The target is a bacterial O-acetyl-ADP-ribose deacetylase.

Target sequence: MALSIIYGDITKVKADAIVNAANSSLLGGGGVDGAIHKAAGKELLNECLTLNGCKTGEAKITKGYNLPSKYVIHTVGPVWTKGSKAEMKMLKNCYINSLILAKEYNCKHVVFPLISSGAYGCPKNIALEIAQDTIEEFLSKNDMEVQIILYN

Starting minibinder sequence: QEYDYDDDEGYYGADSEEMRERRKRFLRREYERIAKVIEERGSELSPKQMEFYENILEELKEILEELQ

Predicted complex (target, then binder):
């Protein structure tokens, strides 16, 4: 089957696309986002400036620049408070919209972090369940290799 | 003993002190990153872009104040 879990540093993964847990500015930040921008180099910021941000639940694609991946898909997860239906739906949309972009760009191998986990507050077990369920539903209709990468 | 229904319900929607502090540090770094880009690249930005990024900074500031 096409979904698996791996452990490591997403900035070192050779894939068609890696997914960035971004903020709505798309200008970088801490955590995975900061690591991705640092590894990609300044040209990633230059391209992100042309995108004019990204709404929560949406996704936008850029080149990978100095990353081993061809593309970066930037998606903005909700800040998790009570786990409302709206927060749940926005988090699911991050995976859906990222996978739609990956398909549009003919990506065969895509690697996701856990979106909204950590500082954005979604408990790891919930974030993983949502990621797996949403990705598996997409893969029931689409041929792609998808990995969720966990920090260890 | 090792499992409590109320703890699970609160855990999903509740902020712990540790999680609150992690969120504050992370959001401050986001604020600082955006502010730095505006400072360094502001001459390259249109008025609409500047307004957009400044609104994000204001939203982050409001969230950080609420997390106090």
């Amino acid at each position: 089957m096409a979904l698996s879990i791996i452990y490591g540093d997403i900035t070192k993964v050779k894939a068609d696309a890696i997914v960035n847990a971004a903020n709505s500015s798309l200008l970088g930040g801490g955590g995975v986002d900061g690591a991705i921008h640092k590894a990609a180099g300044k040209e990633l910021l230059n391209e992100c400036l042309t995108l004019n941000g990204c709404k929560t639940g949406e996704a936008k694609i850029t080149k990978g620049y100095n990353l081993p991946s061809k593309y970066v898909i930037h998606t903005v997860g909700p800040v998790w408070t009570k786990g409302s239906k709206a927060e749940m739906k926005m988090l699911k949309n991050c995976y859906i919209n990222s996978l739609i972009l990956a398909k549009e760009y003919n990506c065969k191998h895509v690697v996701f972090p856990l979106i909204s986990s950590g500082a954005y507050g979604c408990p790891k077990n919930i974030a993983l369940e949502i990621a797996q369920d949403t990705i598996e539903e997409f893969l029931s209709k689409n041929d792609m290799e998808v990995q969720i990468i966990l920090y260890n | 003993q090792e499992y409590d229904y109320d703890d699970d319900e609160g855990y999903y929607g509740a902020d712990s002190e540790e999680m609150r502090e992690r969120r504050k540090r992370f959001l401050r770094r986001e604020y600082e990153r955006i502010a730095k880009v505006i400072e360094e690249r502001g001459s390259e930005l249109s008025p609409k872009q500047m307004e957009f990024y400044e609104n994000i900074l204001e939203e982050l500031k409001e969230i950080l104040e609420e997390l106090q």

All structures and binding effects described here come from computation, not from measurement.

## Mutant 1: F26M, L27F, R33Q and I34R

If F26M, L27F, R33Q and I34R are introduced together, the predicted verdict for binding is severe impairment. All four swaps lie in the binder's first helix. In the starting design, which serves as the reference, Phe26 rests against target Gly30, Ala119 and Tyr120, while Leu27 only grazes target Tyr120. Binder Arg33 hydrogen-bonds to the backbone of target Leu27 and lies over Gly28 and Gly29, and binder Ile34 meets target Ser25.

The mutant has no reliable docked structure, so its contacts cannot be described and no single swap can be blamed. The starting design remains the reference.

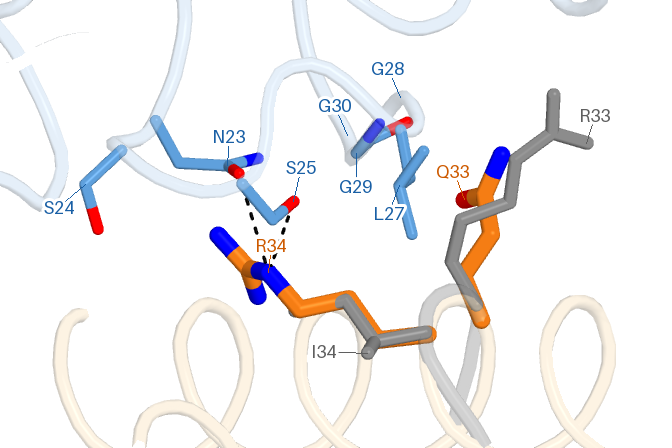
R33Q and I34R near target Ser25, Leu27, Gly28 and Gly29, with old side chains in gray, new ones in orange and target residues in blue. Only one of the repeated predictions is pictured each time, with dashes for its possible hydrogen bonds; only those that persist from model to model count as bonds in the text.

## Mutant 2: R29F

With R29F, the modelled association of this binder with the target seems to hold. Arg29, in the first helix, makes only glancing contact with target Gly30, whereas the phenylalanine lies against both Gly29 and Gly30. Glycines leave their backbone exposed, offering a flat surface for an aromatic ring.

The binder also shifts, however, parting its Phe52 from target Asn52 and its Tyr53 from target Leu49. The gain and the losses may offset each other. The swap is not kept.

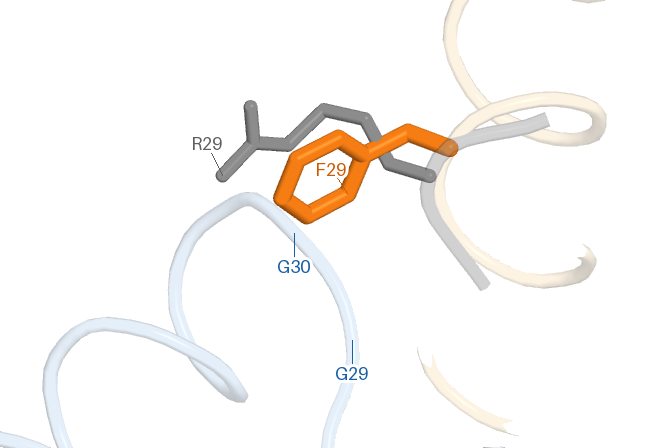
R29F beside target Gly29 and Gly30.

## Mutant 3: Y53K

With Y53K, the binder is expected to bind far less tightly. Tyr53, in the second helix, sits against target Ser25, Leu27 and Leu49. With lysine there, the binder cannot be placed on the target with confidence. A likely explanation is that a slender, charged side chain is a poor substitute for a broad ring on a patch dominated by leucines. Tyr53 stays.

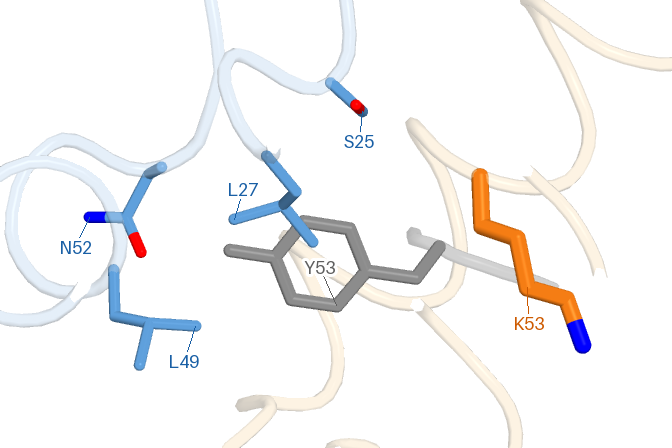
Y53K with target Ser25, Leu27, Leu49 and Asn52.

## Mutant 4: R23L

If R23L is introduced, the predicted verdict for binding is improvement. Arg23, in the first helix, contacts target Ala119. The binder settles into a different position with leucine, which meets target Val79 and Tyr120 instead. A compact hydrocarbon side chain plausibly suits this valine and aromatic ring, since it can cover them without drawing a charge out of water. This mutant becomes the reference.

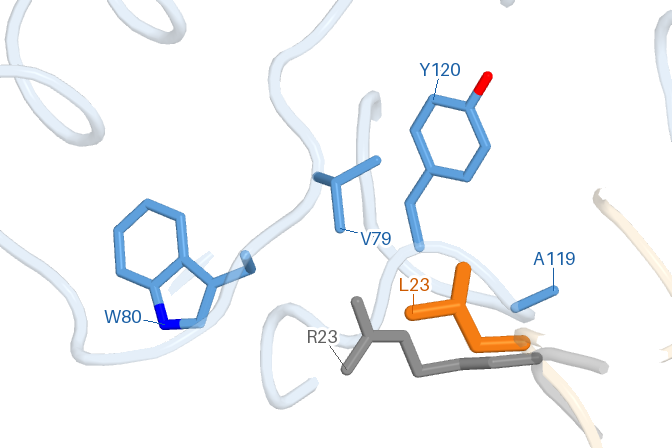
R23L among target Val79, Trp80, Ala119 and Tyr120.

## Mutant 5: R33E

With R33E, the computed association seems to hold. In the reference, Arg33 of the first helix donates a hydrogen bond to the backbone of target Leu27 and leans on Leu27 and Gly28. Glutamate retains only the Gly28 contact. Elsewhere, binder Tyr3 picks up target Gly31 and Ala35, and binder Tyr5 reaches target Tyr151.

That a charge reversal is tolerated suggests either that the arginine's hydrogen bond contributes little or that the new tyrosine contacts compensate. The reference is unchanged.

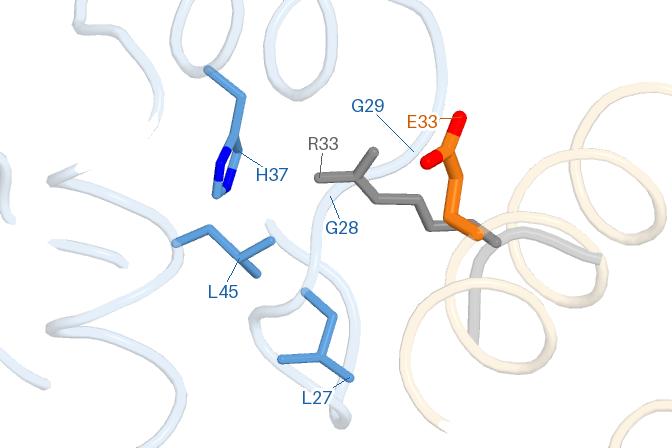
R33E near target Leu27, Gly28 and Gly29.

## Mutant 6: P47E

With P47E, the binder is expected to bind more tightly. Position 47 lies in the second helix, and neither proline nor glutamate has a persistent contact with the target there. The only gain is remote, between binder Tyr5 and target Tyr151, and it also appears in mutant 5 without a net benefit.

The contacts therefore do not explain the result. Glutamate might steady the start of the helix, but that is conjecture. The reference now carries R23L and P47E.

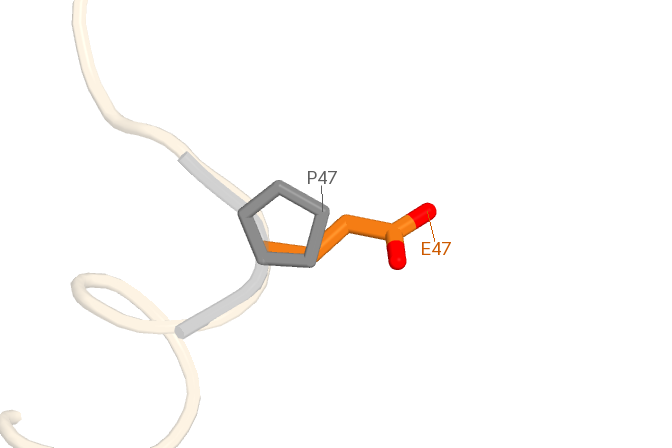
P47E, with no target residue close enough to be shown.

## Mutant 7: L27F

If L27F is introduced alone, the predicted verdict for binding is severe impairment. Binder Leu27, in the first helix, brushes target Tyr120, and the phenylalanine merely brushes Val79. The larger changes occur elsewhere: the binder moves, its Leu23 loses target Val79 and Tyr120, and its Tyr5 loses target Tyr151.

The bulkier ring appears to disrupt the packing of Leu23, one helical turn away, while offering little in return. This swap may also have contributed to the outcome of mutant 1. Leu27 is retained.

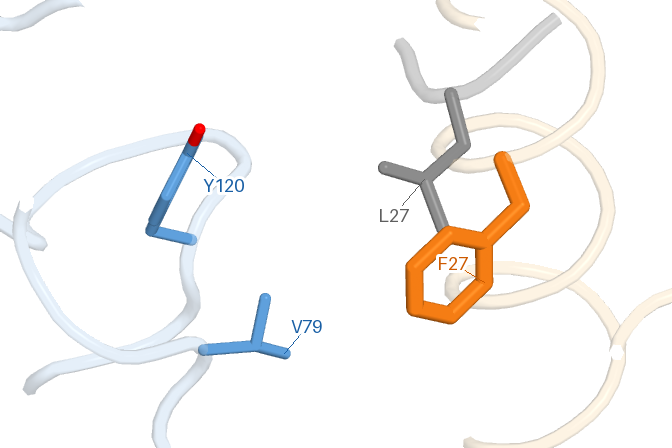
L27F next to target Val79 and Tyr120.

## Mutant 8: D8M

With D8M, the modelled association seems to hold. Position 8 belongs to the binder's N-terminal loop and has no lasting target contact as either aspartate or methionine, so the added hydrophobic surface finds no partner. Binder Tyr5 lets go of target Tyr151 at no evident cost, which suggests that this contact is of minor importance. The swap is not adopted.

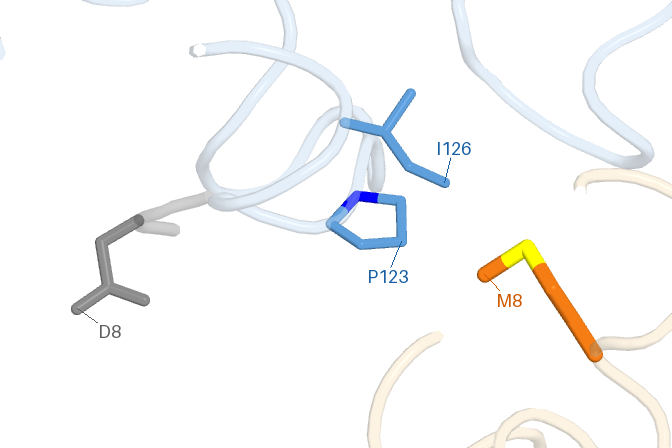
D8M near target Pro123 and Ile126, with the old binder superimposed on the new pose.

## Mutant 9: Y53F

With Y53F, the binder is expected to bind less tightly. The swap removes only the hydroxyl group from this second-helix residue. The ring still meets target Ser25 and Leu27 but no longer contacts Leu49.

Tyrosine has no identified hydrogen bond here, so its advantage may lie in its slightly longer reach, although mutant 2 loses the Leu49 contact without a net penalty. The milder loss than with Y53K suggests that the ring does much of the work and the hydroxyl adds to it. The reference keeps Tyr53.

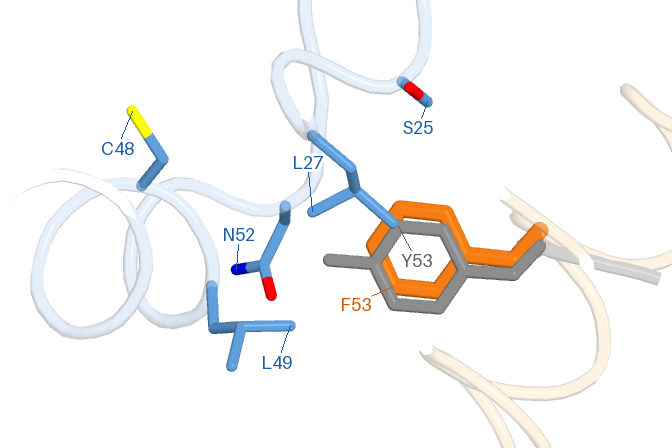
Y53F with target Ser25, Leu27 and Leu49.

## Mutant 10: Y5R, M19E, V37E and F52Y

If Y5R, M19E, V37E and F52Y are introduced, the predicted verdict for binding is severe impairment. In the reference, loop residue Tyr5 hydrogen-bonds to target Asp9 and contacts Tyr151. In the first helix, Met19 skims target Gly121 and Val37 nestles against target Leu27 and Leu45. Phe52, in the second helix, covers target Asn52 and Gly53.

No dependable arrangement of the complex emerges for the mutant. V37E is a chemical suspect because it directs a carboxylate toward leucines, but its effect is not isolated. None of the swaps is carried forward.

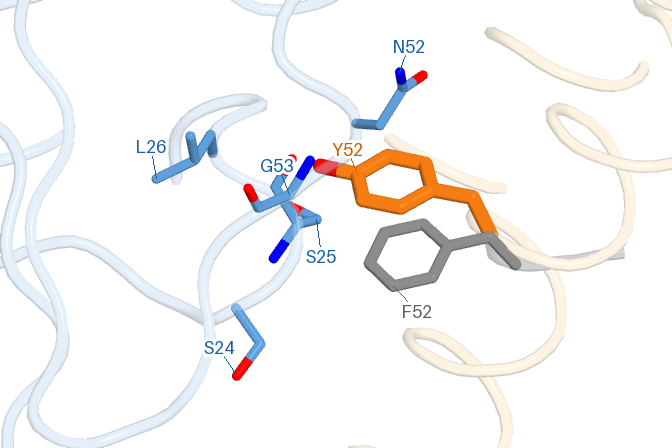
F52Y near target Ser24, Ser25, Asn52 and Gly53, with the mutant superimposed on the earlier design's pose.

## Mutant 11: D7N

With D7N, the computed association seems to hold. Asp7, in the N-terminal loop, lightly touches target Gly118 and Ala119, and the uncharged asparagine is similarly marginal at Gly31. Binder Tyr3 gains contacts with target Asp9 and Tyr151, without a net benefit. The charge at position 7 seems to matter little, and the reference stands.

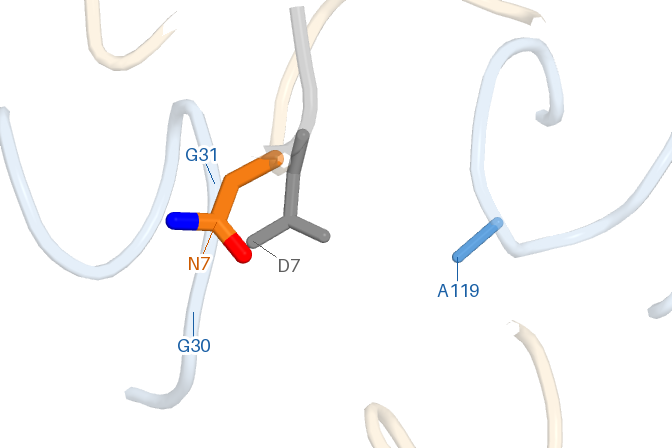
D7N near target Gly30, Gly31 and Ala119.

## Mutant 12: E9D

With E9D, the binder is expected to bind about as tightly. Glu9, in the same loop, makes faint contact with target Ser117, Lys124, Leu150 and Tyr151. Aspartate keeps the charge but is shorter by a methylene group and has no consistent partner. Those peripheral contacts apparently add little. Glu9 remains in place.

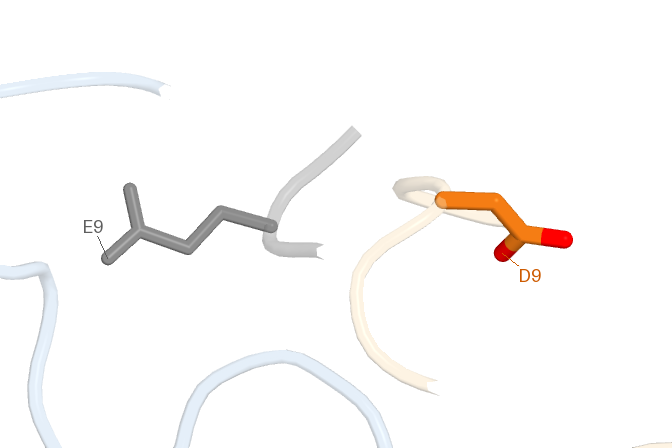
E9D, with the old binder superimposed on the new pose and no target residue near enough to be shown.

## Mutant 13: F26P

If F26P is introduced, the predicted verdict for binding is severe impairment. Phe26 spans target Gly30, Ala119 and Tyr120, whereas proline reaches only Ala119. The binder shifts, and packing is also lost between its Glu30 and target Tyr120, its Tyr53 and target Ser25, and its Tyr5 and target Tyr151.

Proline lacks the backbone amide hydrogen needed within a helix, so distortion of the first helix could account for such widespread changes. The result need not mean that the aromatic ring is essential. The swap is discarded.

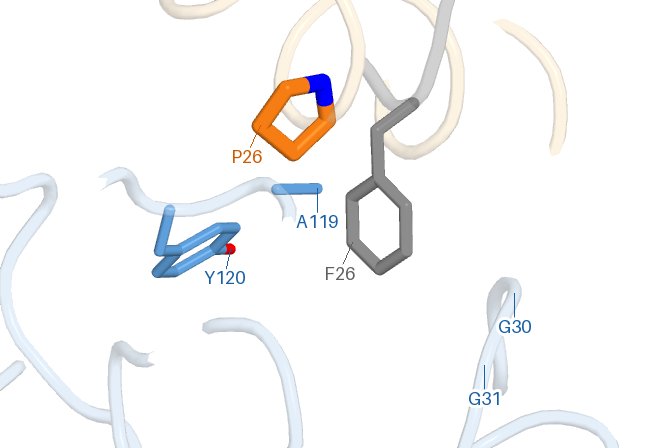
F26P with target Gly30, Ala119 and Tyr120.

## Mutant 14: L23R, R29Y, I34V and F52L

With L23R, R29Y, I34V and F52L, the modelled association seems to deteriorate sharply. In the first helix, the restored Arg23 trades packing on target Val79 and Tyr120 for an Ala119 contact and a hydrogen bond to the backbone of target Trp80. Tyr29 lies on target Gly29 and Gly30, much as phenylalanine does in mutant 2, and Val34 meets target Leu27 where isoleucine meets Ser25. In the second helix, Leu52 keeps target Asn52 but gives up Gly53.

The binder is displaced, separating its Tyr5 from target Tyr151 and its Tyr53 from target Ser25. Reversing the favorable R23L swap probably contributes, despite the new hydrogen bond, but the smaller side chains at 34 and 52 may also play a part. The reference is unchanged.

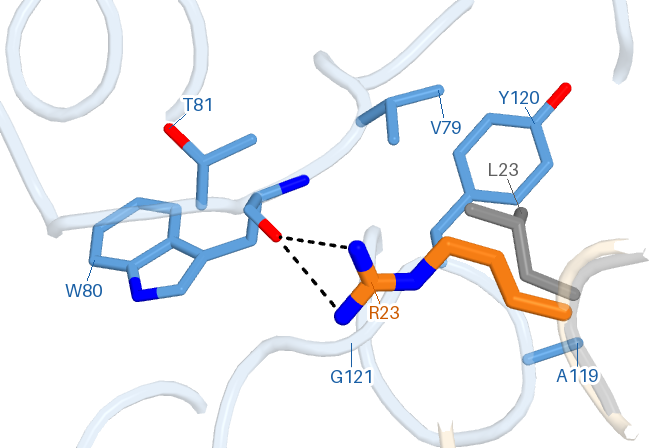
L23R among target Val79, Trp80, Ala119 and Tyr120.

## Mutant 15: Y5A, F26N, E30Q and R33A

With Y5A, F26N, E30Q and R33A, the binder is expected to bind more tightly. Ala5, in the loop, gives up the tyrosine's interactions with target Asp9 and Tyr151. In the first helix, Asn26 retains only target Ala119, and Ala33 loses the backbone hydrogen bond to target Leu27, just skirting Leu27, Gly28 and Gly29. Gln30 packs less against target Tyr120 than glutamate does, but preserves the hydrogen bond to it and the contact with target Asn23. Binder Tyr53 and Ile56 lose target Ser25 and Ser24, respectively.

These losses do not explain the improvement. A neutral amide at position 30 may be easier to bury than a carboxylate, but no swap can be credited individually. The result does indicate that Tyr5, Phe26 and Arg33 are replaceable in this combination, supporting a backbone explanation for F26P. This mutant becomes the reference.

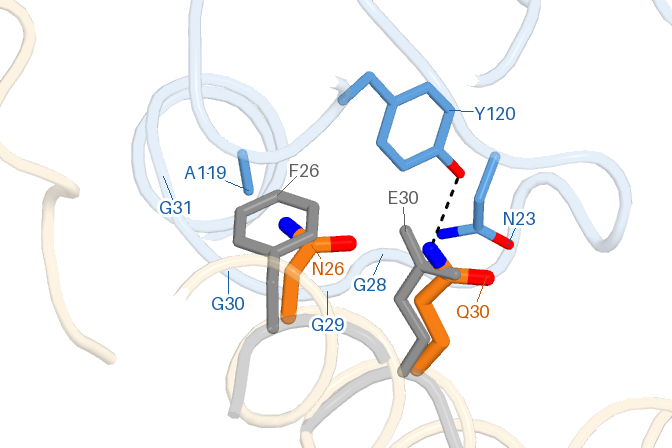
E30Q and F26N near target Asn23, Gly30, Ala119 and Tyr120.

## Mutant 16: Y12D

With Y12D, the computed association seems to hold. Neither tyrosine nor aspartate at this loop position engages the target consistently, which probably explains why so large a chemical change is tolerated. Neighboring binder Tyr11 gains a contact with target Pro123, to no net effect. The swap is not kept.

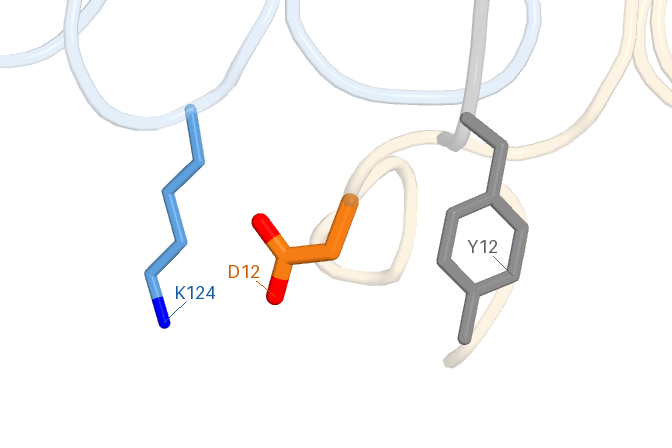
Y12D near target Lys124, with the old binder superimposed on the new pose.

## The resulting design and the target's preferences

The best design overall is mutant 15, which carries Y5A, R23L, F26N, E30Q, R33A and P47E. Its interface is modelled with confidence, and it is predicted to bind far better than the starting design.

Final sequence: QEYDADDDEGYYGADSEEMRERLKRNLRRQYEAIAKVIEERGSELSEKQMEFYENILEELKEILEELQ

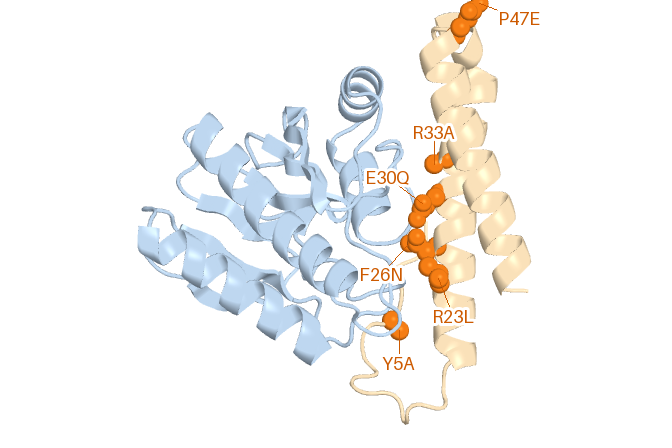
The final complex, with the target in pale blue, the binder in pale orange and side chains that differ from the start as orange spheres.

The predictions favor a binder whose helices cover two nonpolar areas. At the target's Val79 and Tyr120 area, they prefer leucine to arginine at binder position 23, with leucine rather than phenylalanine nearby at 27. At target Leu27, Leu45 and Leu49, they prefer tyrosine at binder position 53, accompanied by the small hydrophobic Val37. Binder Ile34 and Ile56 pack against target Ser25, and Phe52 against target Asn52 and Gly53, although none of these, nor Val37, is tested alone.

Polar side chains complete the modelled interface: binder Gln30 hydrogen-bonds to target Tyr120, Arg41 to target Asn46, and Gln49 to target Asn52 and the backbone of Leu49. Glutamate is favored over proline at binder position 47, for reasons that remain unclear. Positions 29 and 33 tolerate quite different side chains, and single swaps in the N-terminal loop make little difference. The predictions argue against proline at 26, a bulky ring at 27, and either lysine or phenylalanine in place of Tyr53.